The target is a histidine kinase from Butyricimonas, possibly a single domain of it.

Target sequence: MNGIDLDINILRQNIAFIREEITRITTIKEQLETNPGARSDDSTQILKTYGEILSNLRFLLRHEYDAELI

Starting binder: MEEEEEEEEEEEEEEELERKARILAALMKVARKALKRLRRLKPLFLRRSGGNNGKEIEILEELEERIRGRLKRFAREYERLEERLERRRRRQ

Structure prediction before any mutation:
Amino acid sequence: MNGIDLDINILRQNIAFIREEITRITTIKEQLETNPGARSDDSTQILKTYGEILSNLRFLLRHEYDAELI
Amino acid sequence: MEEEEEEEEEEEEEEELERKARILAALMKVARKALKRLRRLKPLFLRRSGGNNGKEIEILEELEERIRGRLKRFAREYERLEERLERRRRRQ
Repeated sequence: MNGIDLDINILRQNIAFIREEITRITTIKEQLETNPGARSDDSTQILKTYGEILSNLRFLLRHEYDAELI
Repeated sequence: MEEEEEEEEEEEEEEELERKARILAALMKVARKALKRLRRLKPLFLRRSGGNNGKEIEILEELEERIRGRLKRFAREYERLEERLERRRRRQ
């Protein structure tokens, strides 16, 4: 296996990592949203912060990988 | 005799490596931003009432460790790609 094949495989592993983190953070956020204590200002800021991270990760997947080729 | 095909293959290979390095740099930037945001959450969990804050802090810390560890890997991979590009440019 040459170096280009190894680089492509590593890049695909990095994409898979990002997708896994999106799923994991989405689950965390959903569980917090169903928590009775999630109605405080601090809870709202926590949910907003997880949402911002998700937005950046999703944008990265669509923008960088779609633009570089499917 | 048929050097044209090899030059085109080498140009395509170099462009692909540059593209991958650019993507990896973007991954590192997003990962750093995520860590910065995550570091601000522990005080919020400690201040809020209700919920299972101990478990949520453990989940937060595990997420930070995963992202931090992957960021180190991204940096290593980025350095390797840049070294390969540098070697190819010297051969030209």

Every structure and every change in binding described here is a computed prediction, not a measurement.

## Variant 1: E13R

Each variant is compared with the template, the best design so far, which at first is the starting binder. In the binder's first helix, E13 rests against target I4. Does E13R hurt binding?

No, predicted binding is essentially unchanged, and the template stays. R13 finds no lasting partner, while binder E77 loses touch with target I10 and binder R84 with target G3. These contacts appear to contribute little.

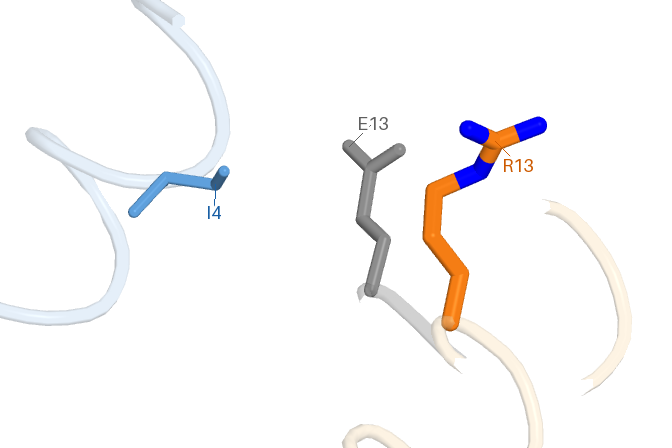
E13R near target I4, with the old side chain in gray, the new one in orange and the target residue in blue. Dashes in these pictures mark polar contacts in a single prediction; the description keeps to bonds found in a majority of the models.

## Variant 2: E13K

Lysine, another positive residue, replaces the same glutamate beside target I4. How would you characterise the outcome of E13K?

Predicted binding is unchanged, so the edit is not kept. K13 has no steady hold on the target, and the same contacts with target I10 and G3 disappear. With glutamate, arginine and lysine faring alike, charge seems unimportant here.

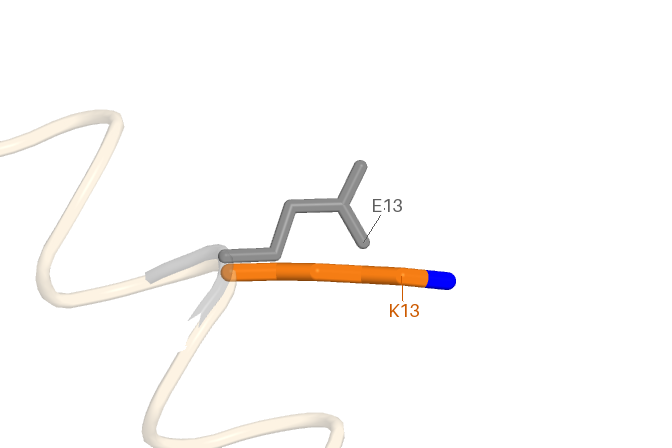
E13K, with the old binder laid onto the new pose and no target residue near enough to draw.

## Variant 3: A34L

The small A34 in the binder's first helix sits against target I53. Does A34L weaken the interaction?

Yes, the modelled interaction is far weaker, and alanine stays. L34 reaches target I53 and L57, but binder L27, V30 and F74 lose their contacts with target L60, N56 and N14, respectively. Binder R70 gains a salt bridge to target E20, while binder E16 comes near the like charge of target D7. Leucine is probably too bulky for this spot and shifts the helices out of their fit.

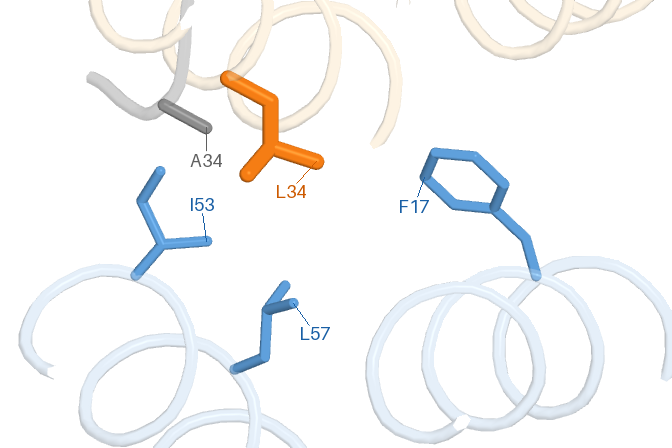
A34L with target F17, I53 and L57.

## Variant 4: L81R

In the binder's second helix, L81 only grazes target D7. Is binding tighter or looser after L81R?

Neither, really, according to the prediction, and the template stands. R81 forms a salt bridge with target D7, and binder R84 loses contact with target G3. Since R84 already pairs with D7, another positive partner may add little.

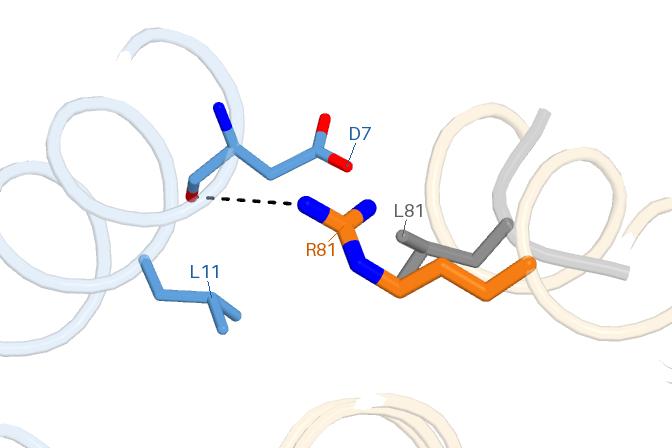
L81R with target D7 and L11.

## Variant 5: N52R

N52 lies in the loop between the binder's helices and makes no lasting contact with the target. How does N52R look for binding?

Poor: predicted binding deteriorates, and the edit is dropped. R52 does not engage the target either. Binder R37 gains contact with target T49 and binder R84 loses target G3, but these shifts do not explain the result. Asparagine may suit the turn, as it adopts backbone shapes that most residues avoid.

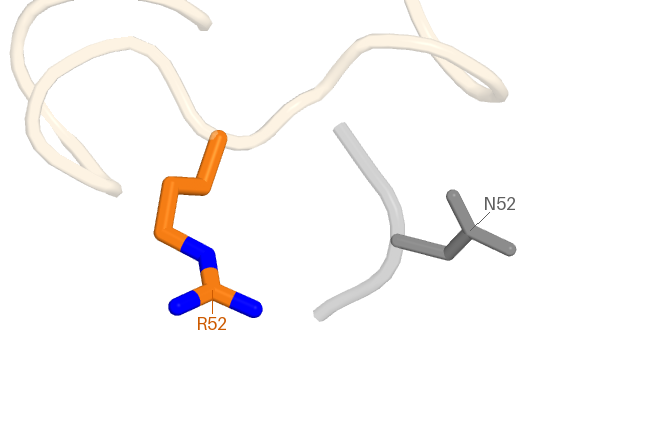
N52R, with the old binder superimposed on the new pose and no target residue within drawing range.

## Variant 6: R66K

R66, in the binder's second helix, forms a salt bridge with target E21 and lies against target R24 despite their like charges. Does R66K push affinity up or down?

Down, and by a large predicted margin, so arginine stays. The variant cannot be placed on the target with confidence, leaving its contacts unknown. Charge alone seems insufficient. Arginine's flat guanidinium group can stack on another arginine while pairing with a carboxylate, which lysine may be unable to mimic.

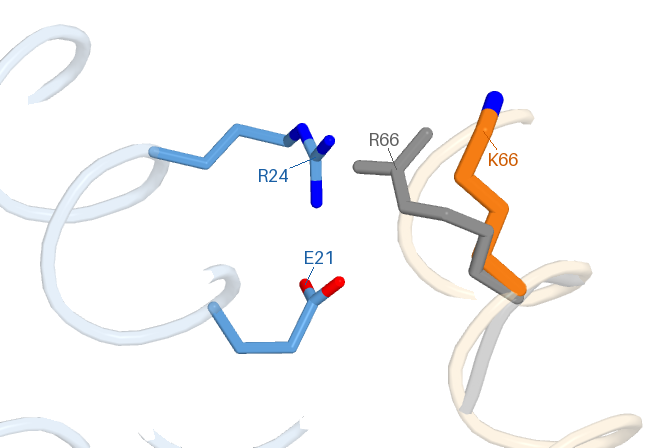
R66K laid onto the template's pose, with target E21 and R24.

## Variant 7: E56K

Near the start of the binder's second helix, E56 leans on target L32. Does E56K hurt binding?

Yes, it badly hurts predicted binding, and the edit is discarded. No reliable arrangement of the complex emerges. The contact with L32 hardly accounts for so large an effect, but glutamate may also steady this end of the helix, where negative charge is generally favorable.

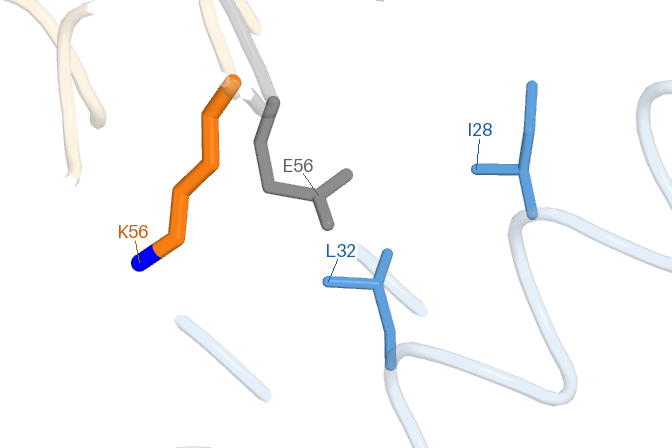
E56K placed on the template's pose, with target I28 and L32.

## Variant 8: E77D

E77, in the binder's second helix, touches target I10 and hydrogen-bonds to target N14. How would you describe binding after E77D shortens this side chain?

It is about the same in the prediction, so the template remains. D77 still touches I10 but gives up the bond to N14, which suggests that this hydrogen bond is dispensable.

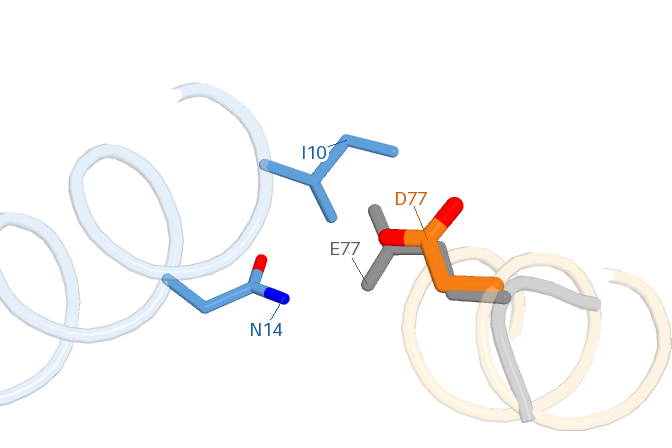
E77D with target I10 and N14.

## Variant 9: I67F

I67, in the binder's second helix, makes only glancing contact with target F17. Does I67F weaken the interaction?

No, the modelled interaction tightens, and this variant becomes the template. F67 nestles against target F17, E21, I25 and L57. Binder R37 gains contact with target T49, although binder A34 loses target I53 and binder L38 loses target Y50. The aromatic ring probably fills a largely hydrophobic hollow that isoleucine leaves open.

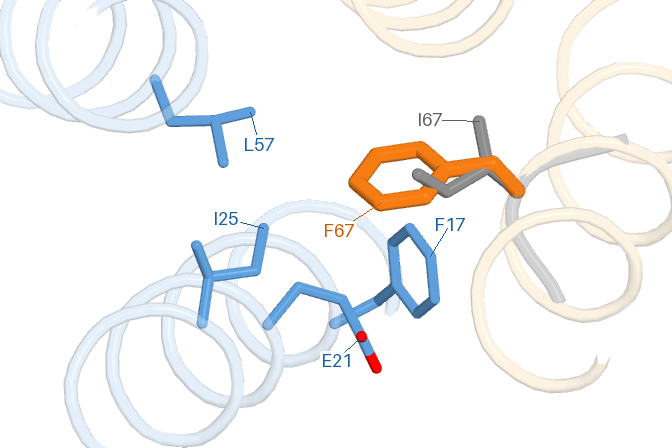
I67F with target F17, E21, I25 and L57.

## Variant 10: R37M

In the template's first helix, R37 lies along target T49 and I53 and forms a salt bridge with target E52. Is binding tighter or looser after R37M?

Neither, by the prediction, and arginine is retained. M37 touches T49, E52 and I53 without the salt bridge. Packing by a long side chain may matter more here than charge.

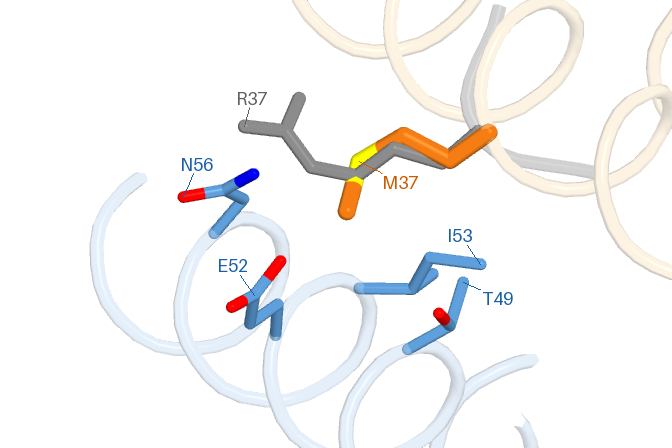
R37M with target T49, E52, I53 and N56.

## Variant 11: L17F

L17, in the binder's first helix, has no stable partner on the target. How does L17F look for binding?

Unremarkable, with predicted binding unchanged and the edit left behind. The larger ring makes no steady contact either, so this position probably lies outside the working interface.

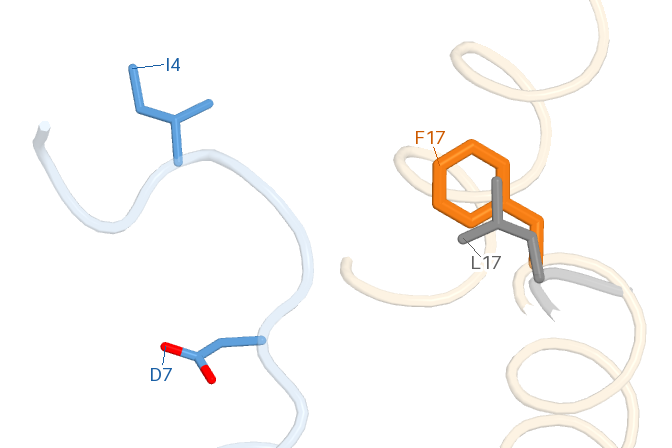
L17F with target I4 and D7.

## Variant 12: L27I

L27, in the binder's first helix, sits among target N14, I18 and L60. Would you expect L27I to move affinity up or down?

Neither direction, the prediction suggests, and leucine stays. I27 keeps I18 and L60 and trades N14 for target Y65, while binder L38 regains target Y50. This patch seems to accept either hydrophobic shape.

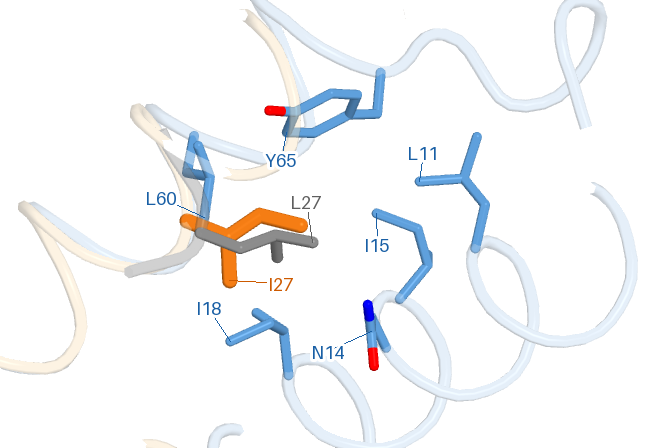
L27I with target L11, N14, I15, I18, L60 and Y65.

## Variant 13: R84L

Toward the end of the binder's second helix, R84 forms a salt bridge with target D7. Does R84L hurt binding?

No, computed binding is essentially unchanged, and the template stands. L84 loses the bridge and finds nothing in its place. A charge pair at the rim is probably worth little because water competes for both partners.

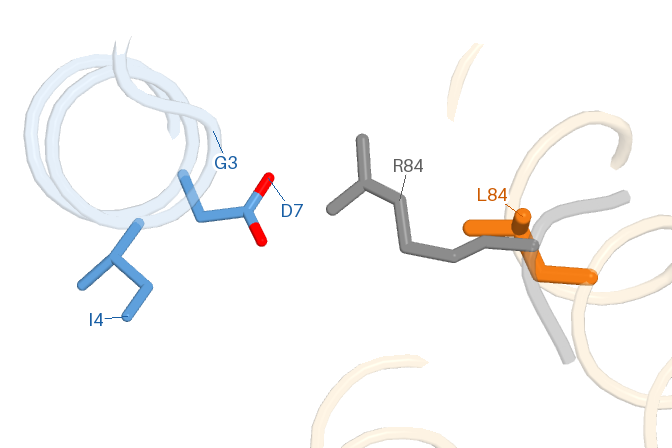
R84L with target G3, I4 and D7.

## Variant 14: E56T

Binder E56, which touches target L32 from the second helix, now becomes a small, neutral threonine. How would you characterise the outcome of E56T?

Predicted binding is severely impaired, so glutamate stays. As with lysine, the complex has no dependable structure from which to read contacts. An added positive charge cannot explain both results, so the likelier cause is the loss of something glutamate supplies, perhaps its reach or its support for the helix.

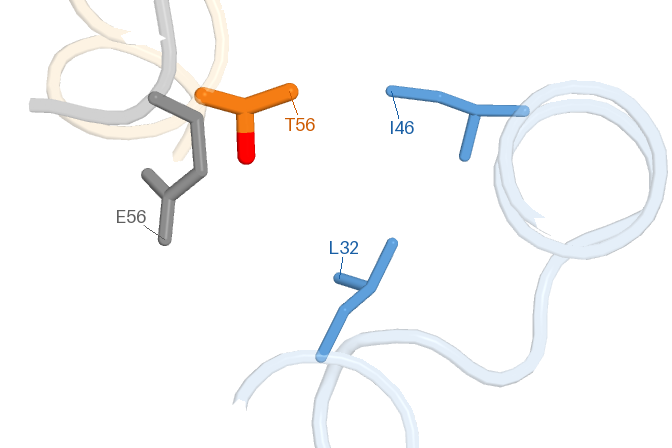
E56T with target L32 and I46.

## Variant 15: R80V

R80, in the binder's second helix, has no persistent contact with the target. Does R80V weaken the interaction?

No, the modelled interaction is essentially unaffected, and the edit is not carried forward. V80 also leaves the target alone, which probably explains why losing both length and charge matters so little.

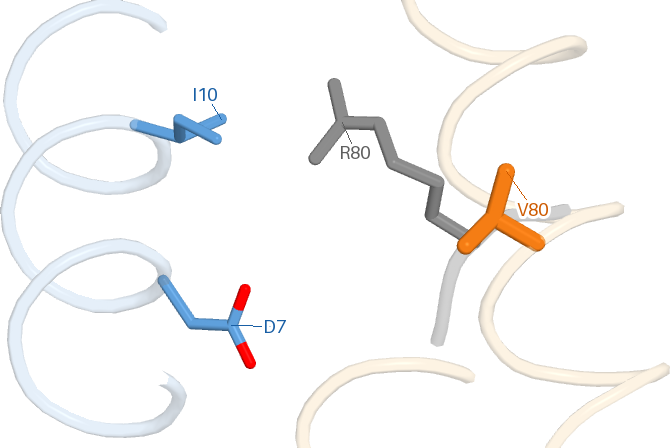
R80V with target D7 and I10.

## Variant 16: R37K

Binder R37 reaches from the first helix to touch target T49 and I53 and pair with target E52. Is binding tighter or looser after R37K?

Neither, really: predicted binding holds level, and the template stays. K37 keeps the salt bridge and lies against E52 and I53, but lets go of T49. Arginine, methionine and lysine all reach I53, which may be the main job of this position.

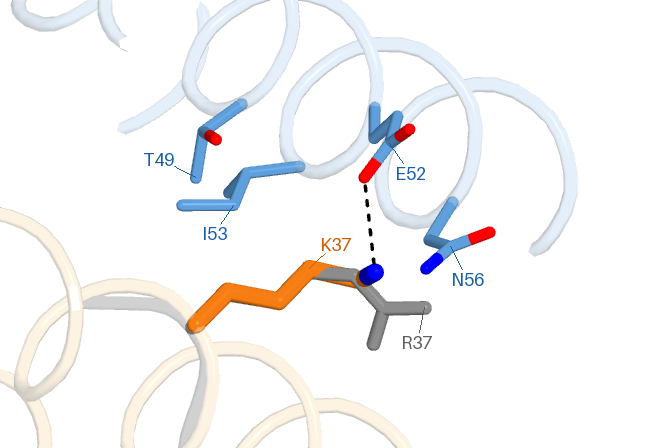
R37K with target T49, E52, I53 and N56.

## Variant 17: I23M

In the template's first helix, I23 touches target L11 and Y65. How does I23M look for binding?

Promising: predicted binding improves, and this variant becomes the template. M23 leaves L11 but stays against Y65 and adds a backbone hydrogen bond with it. Binder L27, A34 and L38 gain contacts with target F17, I53 and Y50, respectively, while binder F67 loses target L57. The flexible, unbranched methionine may let the first helix settle more closely along the target.

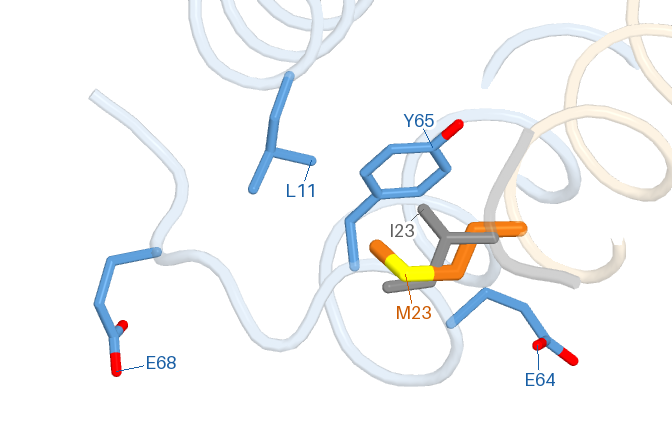
I23M with target L11, E64, Y65 and E68.

## Variant 18: L41I

L41, in the binder's first helix, fits against target I46, T49 and Y50. In your opinion, does L41I push affinity up or down?

Neither way, as far as the prediction shows, so leucine is kept. I41 touches the same residues, suggesting that hydrophobic bulk matters more here than where the side chain branches.

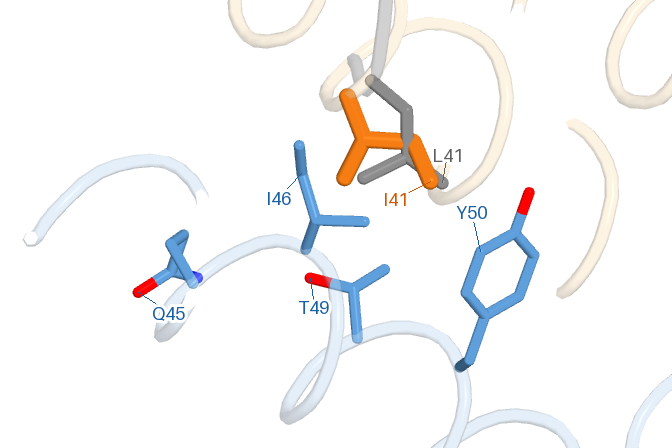
L41I with target Q45, I46, T49 and Y50.

## The resulting design

The best design overall carries I67F and I23M and is predicted to bind better than the starting binder, with a confidently modelled interface.

Final binder: MEEEEEEEEEEEEEEELERKARMLAALMKVARKALKRLRRLKPLFLRRSGGNNGKEIEILEELEERFRGRLKRFAREYERLEERLERRRRRQ

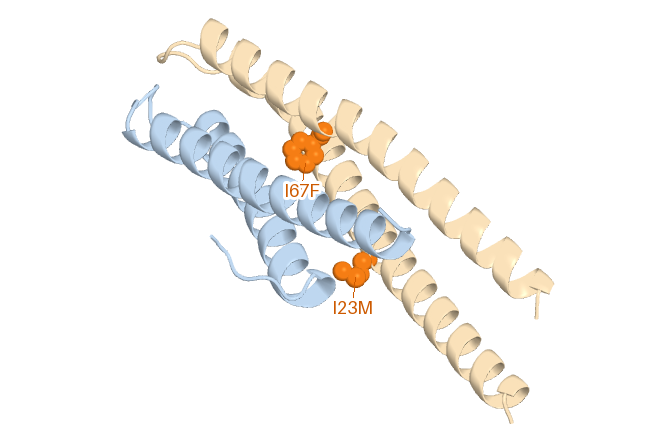
The whole final complex, with the target in pale blue, the binder in pale orange and the changed side chains, M23 and F67, as orange spheres.

## What this target wants

The predictions favor a long hydrophobic face built from both binder helices. On the first, L27, V30, A34, L38, L41 and F45 cover target residues including I18, L60, I53, Y50 and I46. On the second, I59, L63, F67 and F74 meet target I28, I25 and F17. The predicted gains come from an aromatic ring at binder position 67 and a flexible methionine at 23. Positions 27 and 41 accept leucine or isoleucine, and 37 accepts a long side chain, whether positive or neutral.

The predictions also favor keeping the binder's small A34, its R66 beside target E21 and R24, its E56 beside target L32 and its loop residue N52. They argue against adding bulk where the fit is already close, and against assuming that lysine can always replace arginine. Edits at the outlying binder positions 13, 17, 77, 80, 81 and 84 leave predicted binding about the same, even when a salt bridge is made or broken, so side-chain fit in the hydrophobic center appears to offer more than extra charge pairs at the rim.